A tryptophan, set among leucines on a helix, is the most distinctive residue of this site on a DUF2938 domain-containing protein from Alphaproteobacteria. The surrounding surface is mostly helical and hydrophobic, with a few arginines and other polar residues. The binder is a three-helix minibinder of 87 residues. All complexes here are modeled, and the outcomes drawn from them are predictions rather than measurements.

Target sequence: MDFLELMAWGSVLGLGATLVTDCVGLLRQGFAATHGFYCLVGRWLGSVHRQGLFHGDIRATQPVQAEAALGWAAHIGLGVVFGMGFAALFGPGALRMPQVWQGLSFGVLTILVPWLVFQPFFGWGIAVSKTPEPWRMRLRGLITHGVFGLGLWLSALLLSGLVD

Starting binder: GGPTQEEVAEILARGIFVEPGEEDKDNPEAAALRRRIAELVAEAIFALVSAQRVGGEEKRRLRRRAYRLFVEAFRVYLSLYAAYQQQ

Folding the sequences together gives this model.
Amino acid sequence: MDFLELMAWGSVLGLGATLVTDCVGLLRQGFAATHGFYCLVGRWLGSVHRQGLFHGDIRATQPVQAEAALGWAAHIGLGVVFGMGFAALFGPGALRMPQVWQGLSFGVLTILVPWLVFQPFFGWGIAVSKTPEPWRMRLRGLITHGVFGLGLWLSALLLSGLVD
Amino acid sequence: GGPTQEEVAEILARGIFVEPGEEDKDNPEAAALRRRIAELVAEAIFALVSAQRVGGEEKRRLRRRAYRLFVEAFRVYLSLYAAYQQQ
């Protein structure tokens, strides 16, 4: 399996894991909360030209046109990138003989992206440290990213029958 | 020894789908549907992991079983969504 083929399978894993994560998130948090957060991601991306990367609180930044579409696209795109990273890290073995610890450990590790990148730029501090209930949001984040990791493993289980 | 991948998957699926969400408090119908989803998903995952250990028609049979279980879990998922709309 060459590198481009491995990245293509990684992309499919990322899409599967994203689907699992969103299905579980809709059950646990509801559509409005899920959609609202992705809109804020879109607002951040769409306001970069006007305001730069840093916000005092992204919720107070003026909404941008099509922020929902941009946020959902960015969310799905990031899931694909994570899937490719997972495949690059663990290689074809993770597709042929998927192990739950591979998916789970990688998924939980991806929480460093929102904790160290999105949340500081949103004005919420590292790991939501500047919000009223940071421990609650940190736990929700860990669960969400753990579910993403389980989604990587489950997608690999489903695809393992096709990789032979 | 330690738990198998199948046992880990069952524990996690039950935790994800059985623990109540904000809308499940004091709603026994929703709780029962969530438990059913967890059971179906756990059975489907066990079938997929088992299929990795066999070949031929037995492998195909196990993978078809897993697919049917996931489809049924999705149907229960839709019923859970409908139950939320009655509130």

Each step makes a pair of swaps in the current lead, the best binder so far, and is judged against it.

The first step, L48Y/F70W, is predicted to be highly damaging. Binder Leu48, on helix 2, rests against target Leu157 and Leu158, while Phe70 on binder helix 3 grazes the latter. The variant has no reliable pose. The larger aromatic rings may crowd these leucines, though their separate effects are unknown.

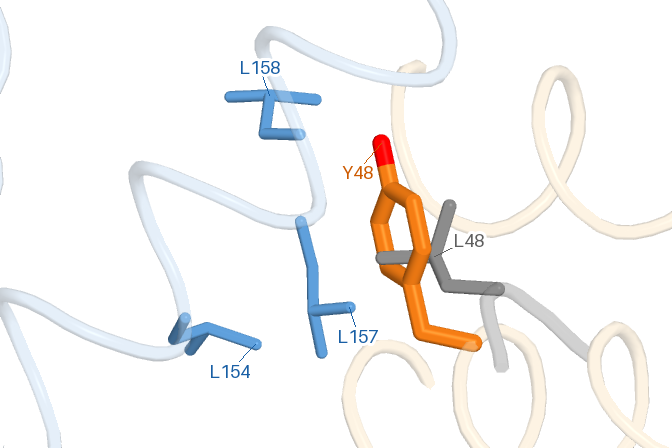
L48Y beside target Leu154, Leu157 and Leu158, with the old side chain gray, the new one orange and target residues blue. Here and below, any dashes link polar atoms that lie close in one sampled model; a bond that most other predictions lack is treated as absent in the text.

A9K/L80P is strongly disfavored by the calculation. In the current lead, binder Ala9 sits against target Trp153, and binder Leu80 against target Leu27. The new contacts are uncertain, but lysine brings length and charge to a small nonpolar contact, and proline probably distorts helix 3.

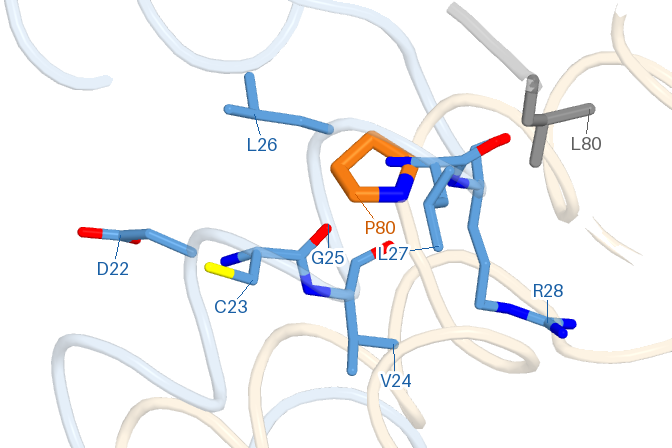
L80P laid onto the earlier pose, near target Asp22 through Arg28.

The calculation also disfavors I16E/Y77M. Ile16, at the end of binder helix 1, lies against target Val24 and Val147. Tyr77, on binder helix 3, touches target Leu27 and hydrogen-bonds to the backbone of target Cys23. The variant cannot be placed with confidence; a carboxylate beside the valines is one plausible cost.

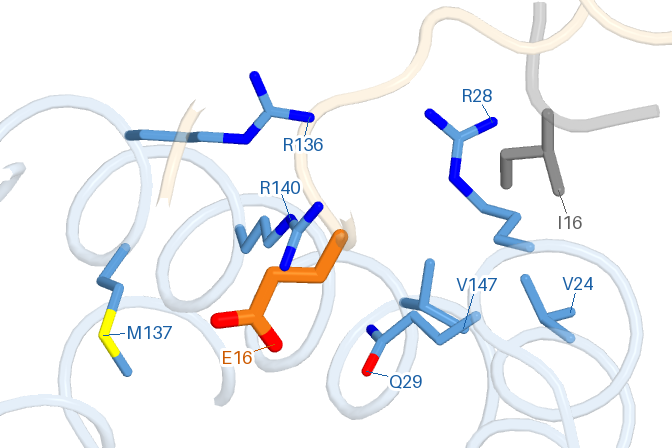
I16E laid onto the earlier pose, with target Val24, Arg28, Arg140 and Val147.

L12Q/Y77Q is predicted to be severely damaging. Leu12 on binder helix 1 normally meets target Leu150, so both swaps put a polar amide where a target leucine had a largely nonpolar partner. Lost hydrophobic burial is a reasonable inference, although no dependable complex emerges to confirm it.

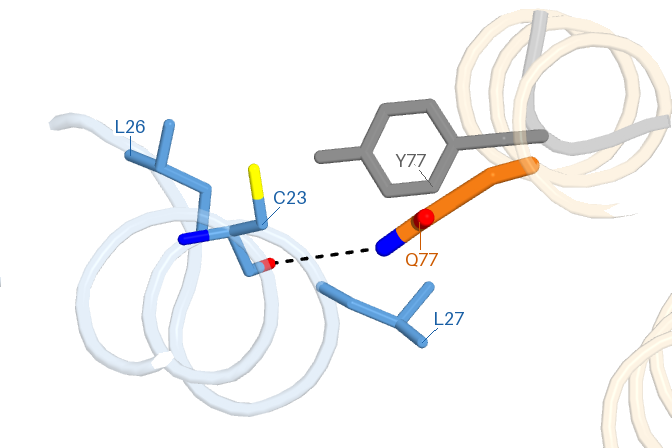
Y77Q beside target Cys23, Leu26 and Leu27.

For L12A/R34E, the prediction is again highly damaging, and the pose is unresolved. Alanine probably falls short of target Leu150, which the binder's leucine reaches. Arg34 on binder helix 2 only brushes target Leu27, so its contacts say little about the effect of reversing its charge.

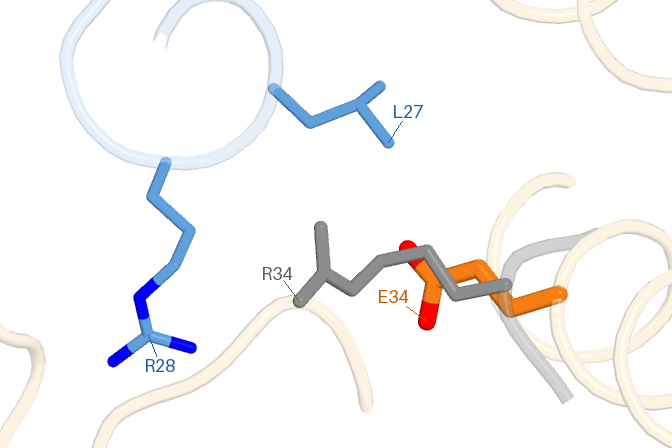
R34E laid onto the earlier pose, near target Leu27 and Arg28.

I16N/E22D is disfavored by the calculation. Binder Glu22 lies in a loop with no consistent target contact, so suspicion falls on position 16, where even a neutral amide may be a poor partner for target Val24 and Val147. The variant's placement is too uncertain to check this.

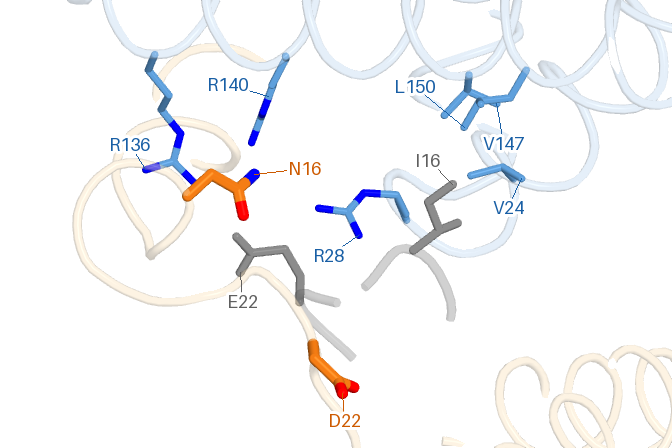
I16N/E22D laid onto the earlier pose, with target Val24, Arg28, Arg136, Arg140 and Val147.

The step R63F/Y77F is predicted to be damaging. Arg63 on binder helix 3 donates a hydrogen bond to the backbone of target Leu158, and binder Tyr77 bonds to that of target Cys23. A phenylalanine side chain can make neither bond. No credible pose results, and the penalty cannot be assigned to one swap.

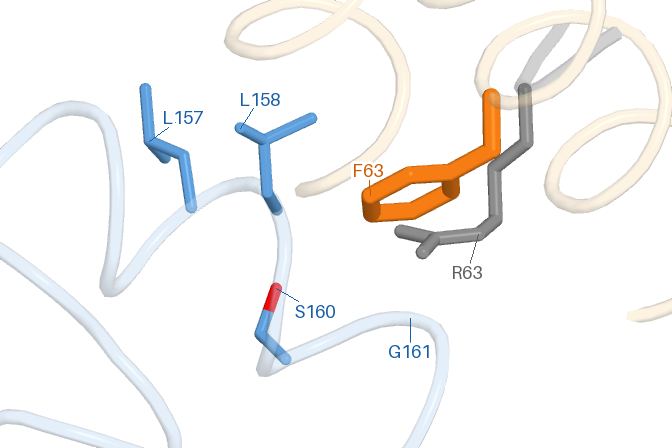
R63F beside target Leu157, Leu158, Ser160 and Gly161.

The calculation strongly disfavors Q52W/R63G. Gln52 on binder helix 2 hydrogen-bonds to target Ser160, close to where binder Arg63 holds the target backbone. The new arrangement is unclear, but tryptophan may be too bulky here, while glycine removes the arginine side chain and could loosen helix 3.

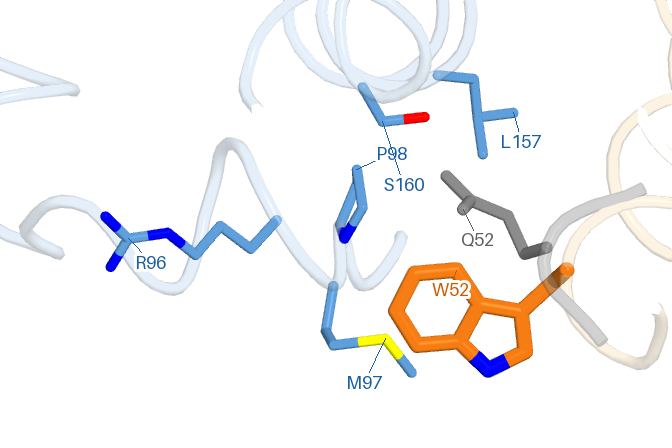
Q52W laid onto the earlier pose, near target Arg96, Met97, Pro98, Leu157 and Ser160.

Y77A/Y84R is predicted to be advantageous, and the variant becomes the current lead. Binder Ala77 gives up the bond to target Cys23 and only skims target Leu27, which also loses its contact with binder Leu80. Farther along helix 3, where Tyr84 scarcely reached the target, Arg84 lies against target Leu27 and hydrogen-bonds to the backbone of Leu26 and Leu27. Arginine seems to suit this spot, offering an aliphatic stem to the leucine and a polar tip to the carbonyls. Neither swap is tested alone, but the bond from Tyr77 is evidently dispensable in this combination.

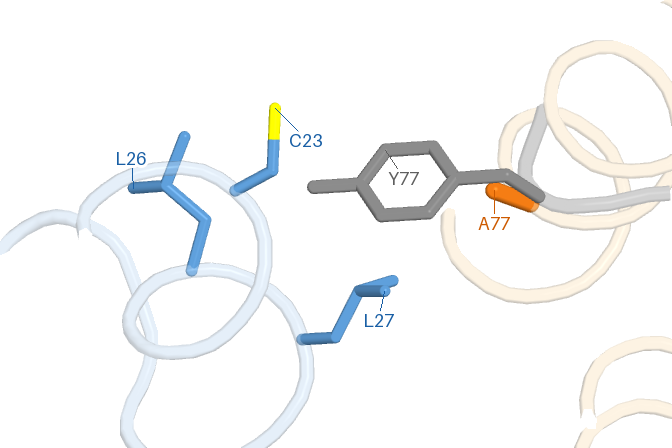
Y77A beside target Cys23, Leu26 and Leu27.

Against this new lead, L12F/L48Q is disfavored by the calculation. Binder Phe12 still meets target Leu150. Binder Gln48 keeps contact with target Leu157 and bonds to its backbone, but lets go of Leu158. Binder Arg63 trades its bonds to the backbone of those leucines for contact with target Gly161, and binder Ala9 leaves target Trp153. The added hydrogen bond apparently does not repay these losses.

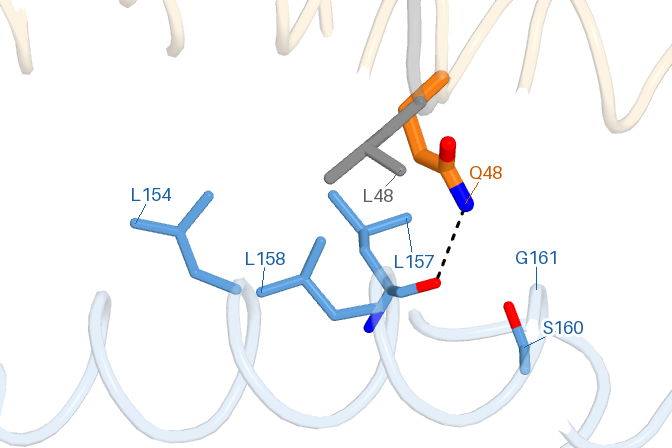
L48Q among target Leu154, Leu157, Leu158, Ser160 and Gly161.

I16R/Q52Y is predicted to be very damaging, with no trustworthy pose. In the current lead, binder Ile16 touches the target valines and bonds through its backbone to target Arg28, while binder Gln52 contacts target Leu157 and Ser160. A positive charge beside Arg28 may be repelled, and a rigid ring may not fit where glutamine does.

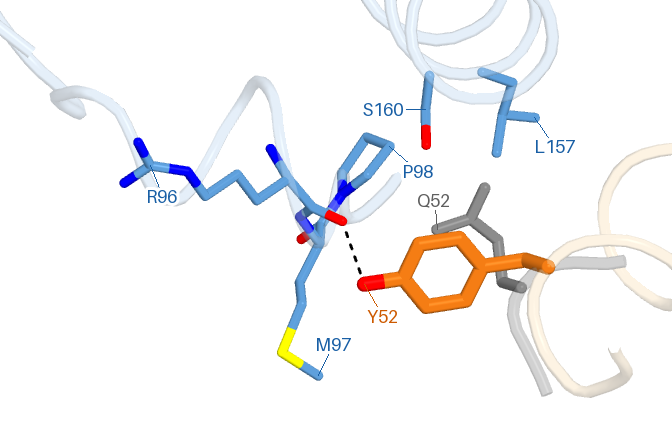
Q52Y near target Arg96, Met97, Pro98, Leu157 and Ser160.

F17A/L48Y is likewise strongly disfavored. Binder Phe17, in the loop after helix 1, covers target Val24 and Leu27, a span alanine is unlikely to match. The variant's contacts cannot be read reliably, but a second large penalty involving L48Y suggests that target Leu157 and Leu158 prefer an aliphatic partner there.

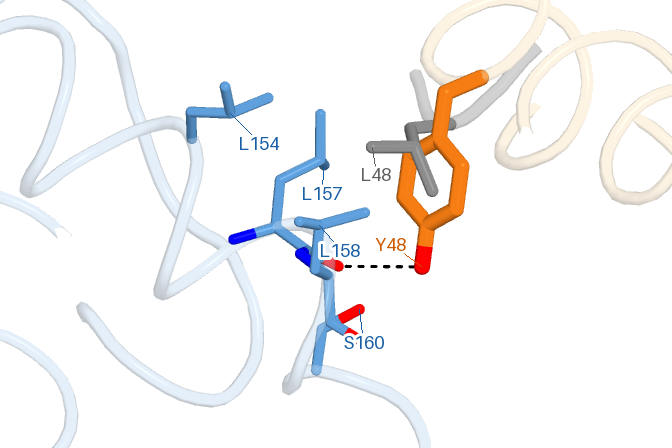
L48Y beside target Leu154, Leu157, Leu158 and Ser160.

L12Q/R84F is predicted to be damaging, and the binder shifts on the target. Binder Gln12 leaves target Leu150 and grazes target Arg59, which binder Ile11 and Ile16 now contact. Binder Phe84 has no stable partner in place of arginine's backbone bonds. Binder Ala9, Ile16 and Phe17 also lose their respective links to target Trp153, Arg28 and Leu27, suggesting that one or both replaced residues help hold the original pose.

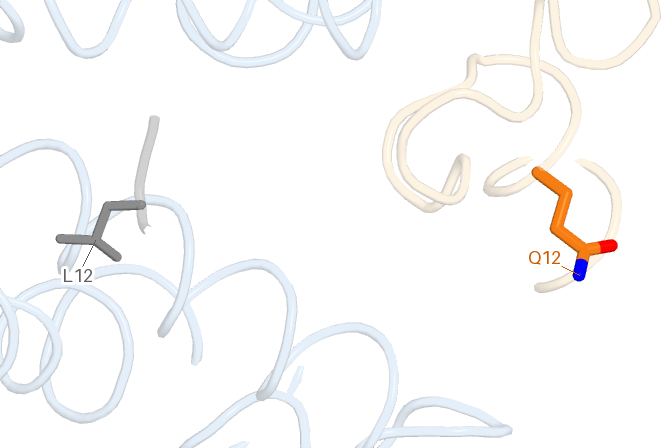
L12Q with the old binder laid onto the new pose and no target residue near enough to draw.

The calculation disfavors G15A/Q52H. At binder position 15 in helix 1, alanine, like glycine, makes only glancing contact with target Arg28. Binder His52 stays against target Leu157 but lacks glutamine's hydrogen bond to target Ser160, and binder Arg63 loses its bond to that serine too. These polar losses may contribute, although a backbone cost from replacing glycine is also possible.

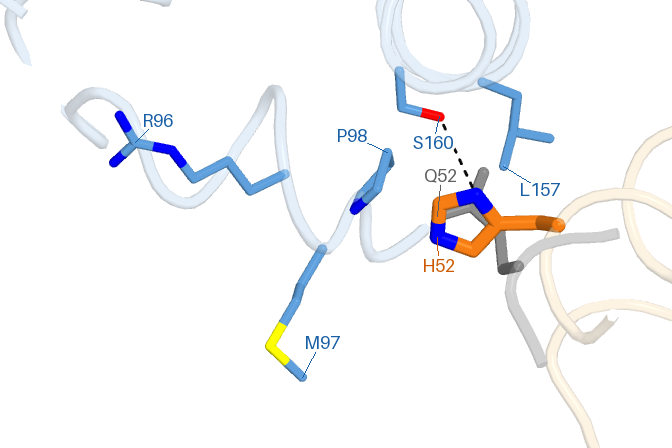
Q52H near target Arg96, Met97, Pro98, Leu157 and Ser160.

Q52D/A77L is predicted to be highly damaging and yields no convincing complex. Aspartate is charged and shorter than glutamine, so it may neither lie comfortably on target Leu157 nor reach target Ser160. Leucine adds bulk near target Leu27, which binder Ala77 hardly touches.

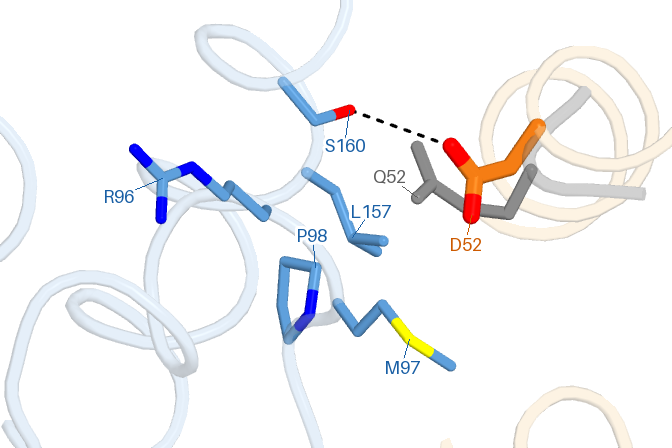
Q52D near target Arg96, Met97, Pro98, Leu157 and Ser160.

I16L/I37L is strongly favored by the calculation, and both swaps pass into the current lead. Binder Leu16 keeps the contact with target Val147 and the backbone bond to target Arg28, but releases target Val24. Leu37 on binder helix 2 lightly touches target Leu27, where isoleucine had no regular contact. The larger change is nearby: the backbones of binder Gly15 and Val18 now bond to target Arg28, and binder Glu19 lies against it. Meanwhile, binder Ala9, Phe17 and Arg63 lose their respective links to target Trp153, Leu27 and Ser160. Moving a side-chain branch may let the end of helix 1 and its loop settle around the arginine, though the credit belongs to the pair.

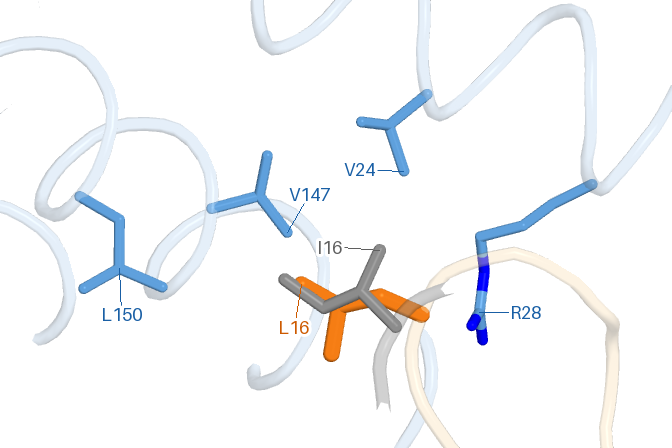
I16L among target Val24, Arg28, Val147 and Leu150.

L16M/A77L is predicted to be severely damaging. Binder Met16 meets target Leu150 instead of Val147 and drops the backbone bond to target Arg28. Binder Leu77 and Leu37 press against target Leu27, and binder Phe17 gains target Val24. However, binder Val18 loses its bond to target Arg28, and binder Glu19 parts from target Gln29. The extra hydrophobic contact appears to come at the expense of the loop's polar network.

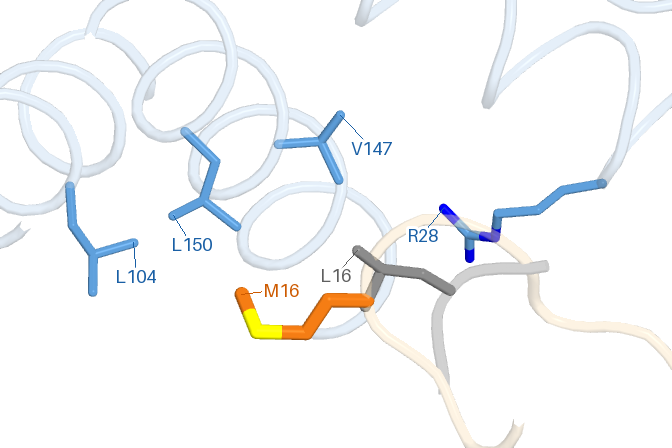
L16M among target Arg28, Leu104, Val147 and Leu150.

The best design overall carries I16L/I37L/Y77A/Y84R. The calculation strongly favors it over the starting binder, and its interface is modeled with confidence.

Final binder: GGPTQEEVAEILARGLFVEPGEEDKDNPEAAALRRRLAELVAEAIFALVSAQRVGGEEKRRLRRRAYRLFVEAFRVALSLYAARQQQ

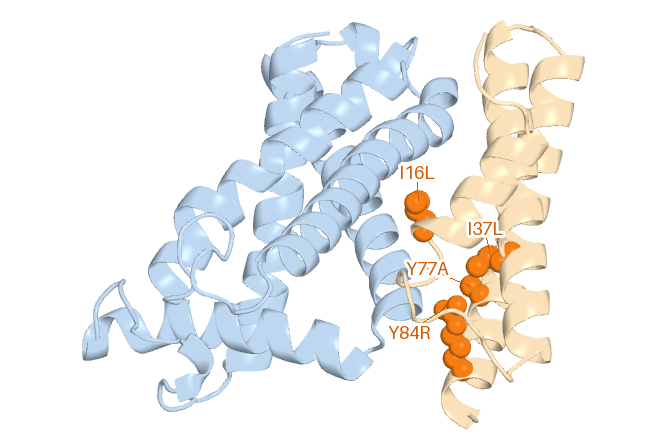
The final complex, with the target pale blue, the binder pale orange and the side chains of I16L/I37L/Y77A/Y84R as orange spheres.

The predictions favor a binder that covers the target's hydrophobic helices and secures their edges with hydrogen bonds. In the final model, binder Ile45 and Val49 cover target Trp153, binder Leu48 meets target Leu157 and Leu158, and binder Phe70 meets target Leu154 and Leu158. Beside this patch, the preferred binder residues are glutamine at 52, lying along target Leu157, and arginine at 63, bonding to the target backbone. Binder Arg84 plays a similar part at target Leu27, with binder Leu80 on that leucine, binder Tyr81 on target Leu26, and a small residue at binder position 77.

At binder position 16, the predictions favor a branched aliphatic side chain against target Val147, best of all leucine paired with binder Leu37. In that setting the backbones of binder residues 15, 16 and 18 engage target Arg28, while binder Glu19 forms salt bridges with target Arg28 and Arg140 and bonds to target Gln29.

Because the swaps come in pairs, the cautions are inferences. The calculation argues against polar or charged residues at binder positions 12 and 16, tyrosine or glutamine at 48, rings or aspartate at 52, leucine at 77, proline within helix 3, and removal of Arg63 or Arg84. Added hydrophobic contact is not expected to help if it pulls the binder's loop away from target Arg28 and Gln29.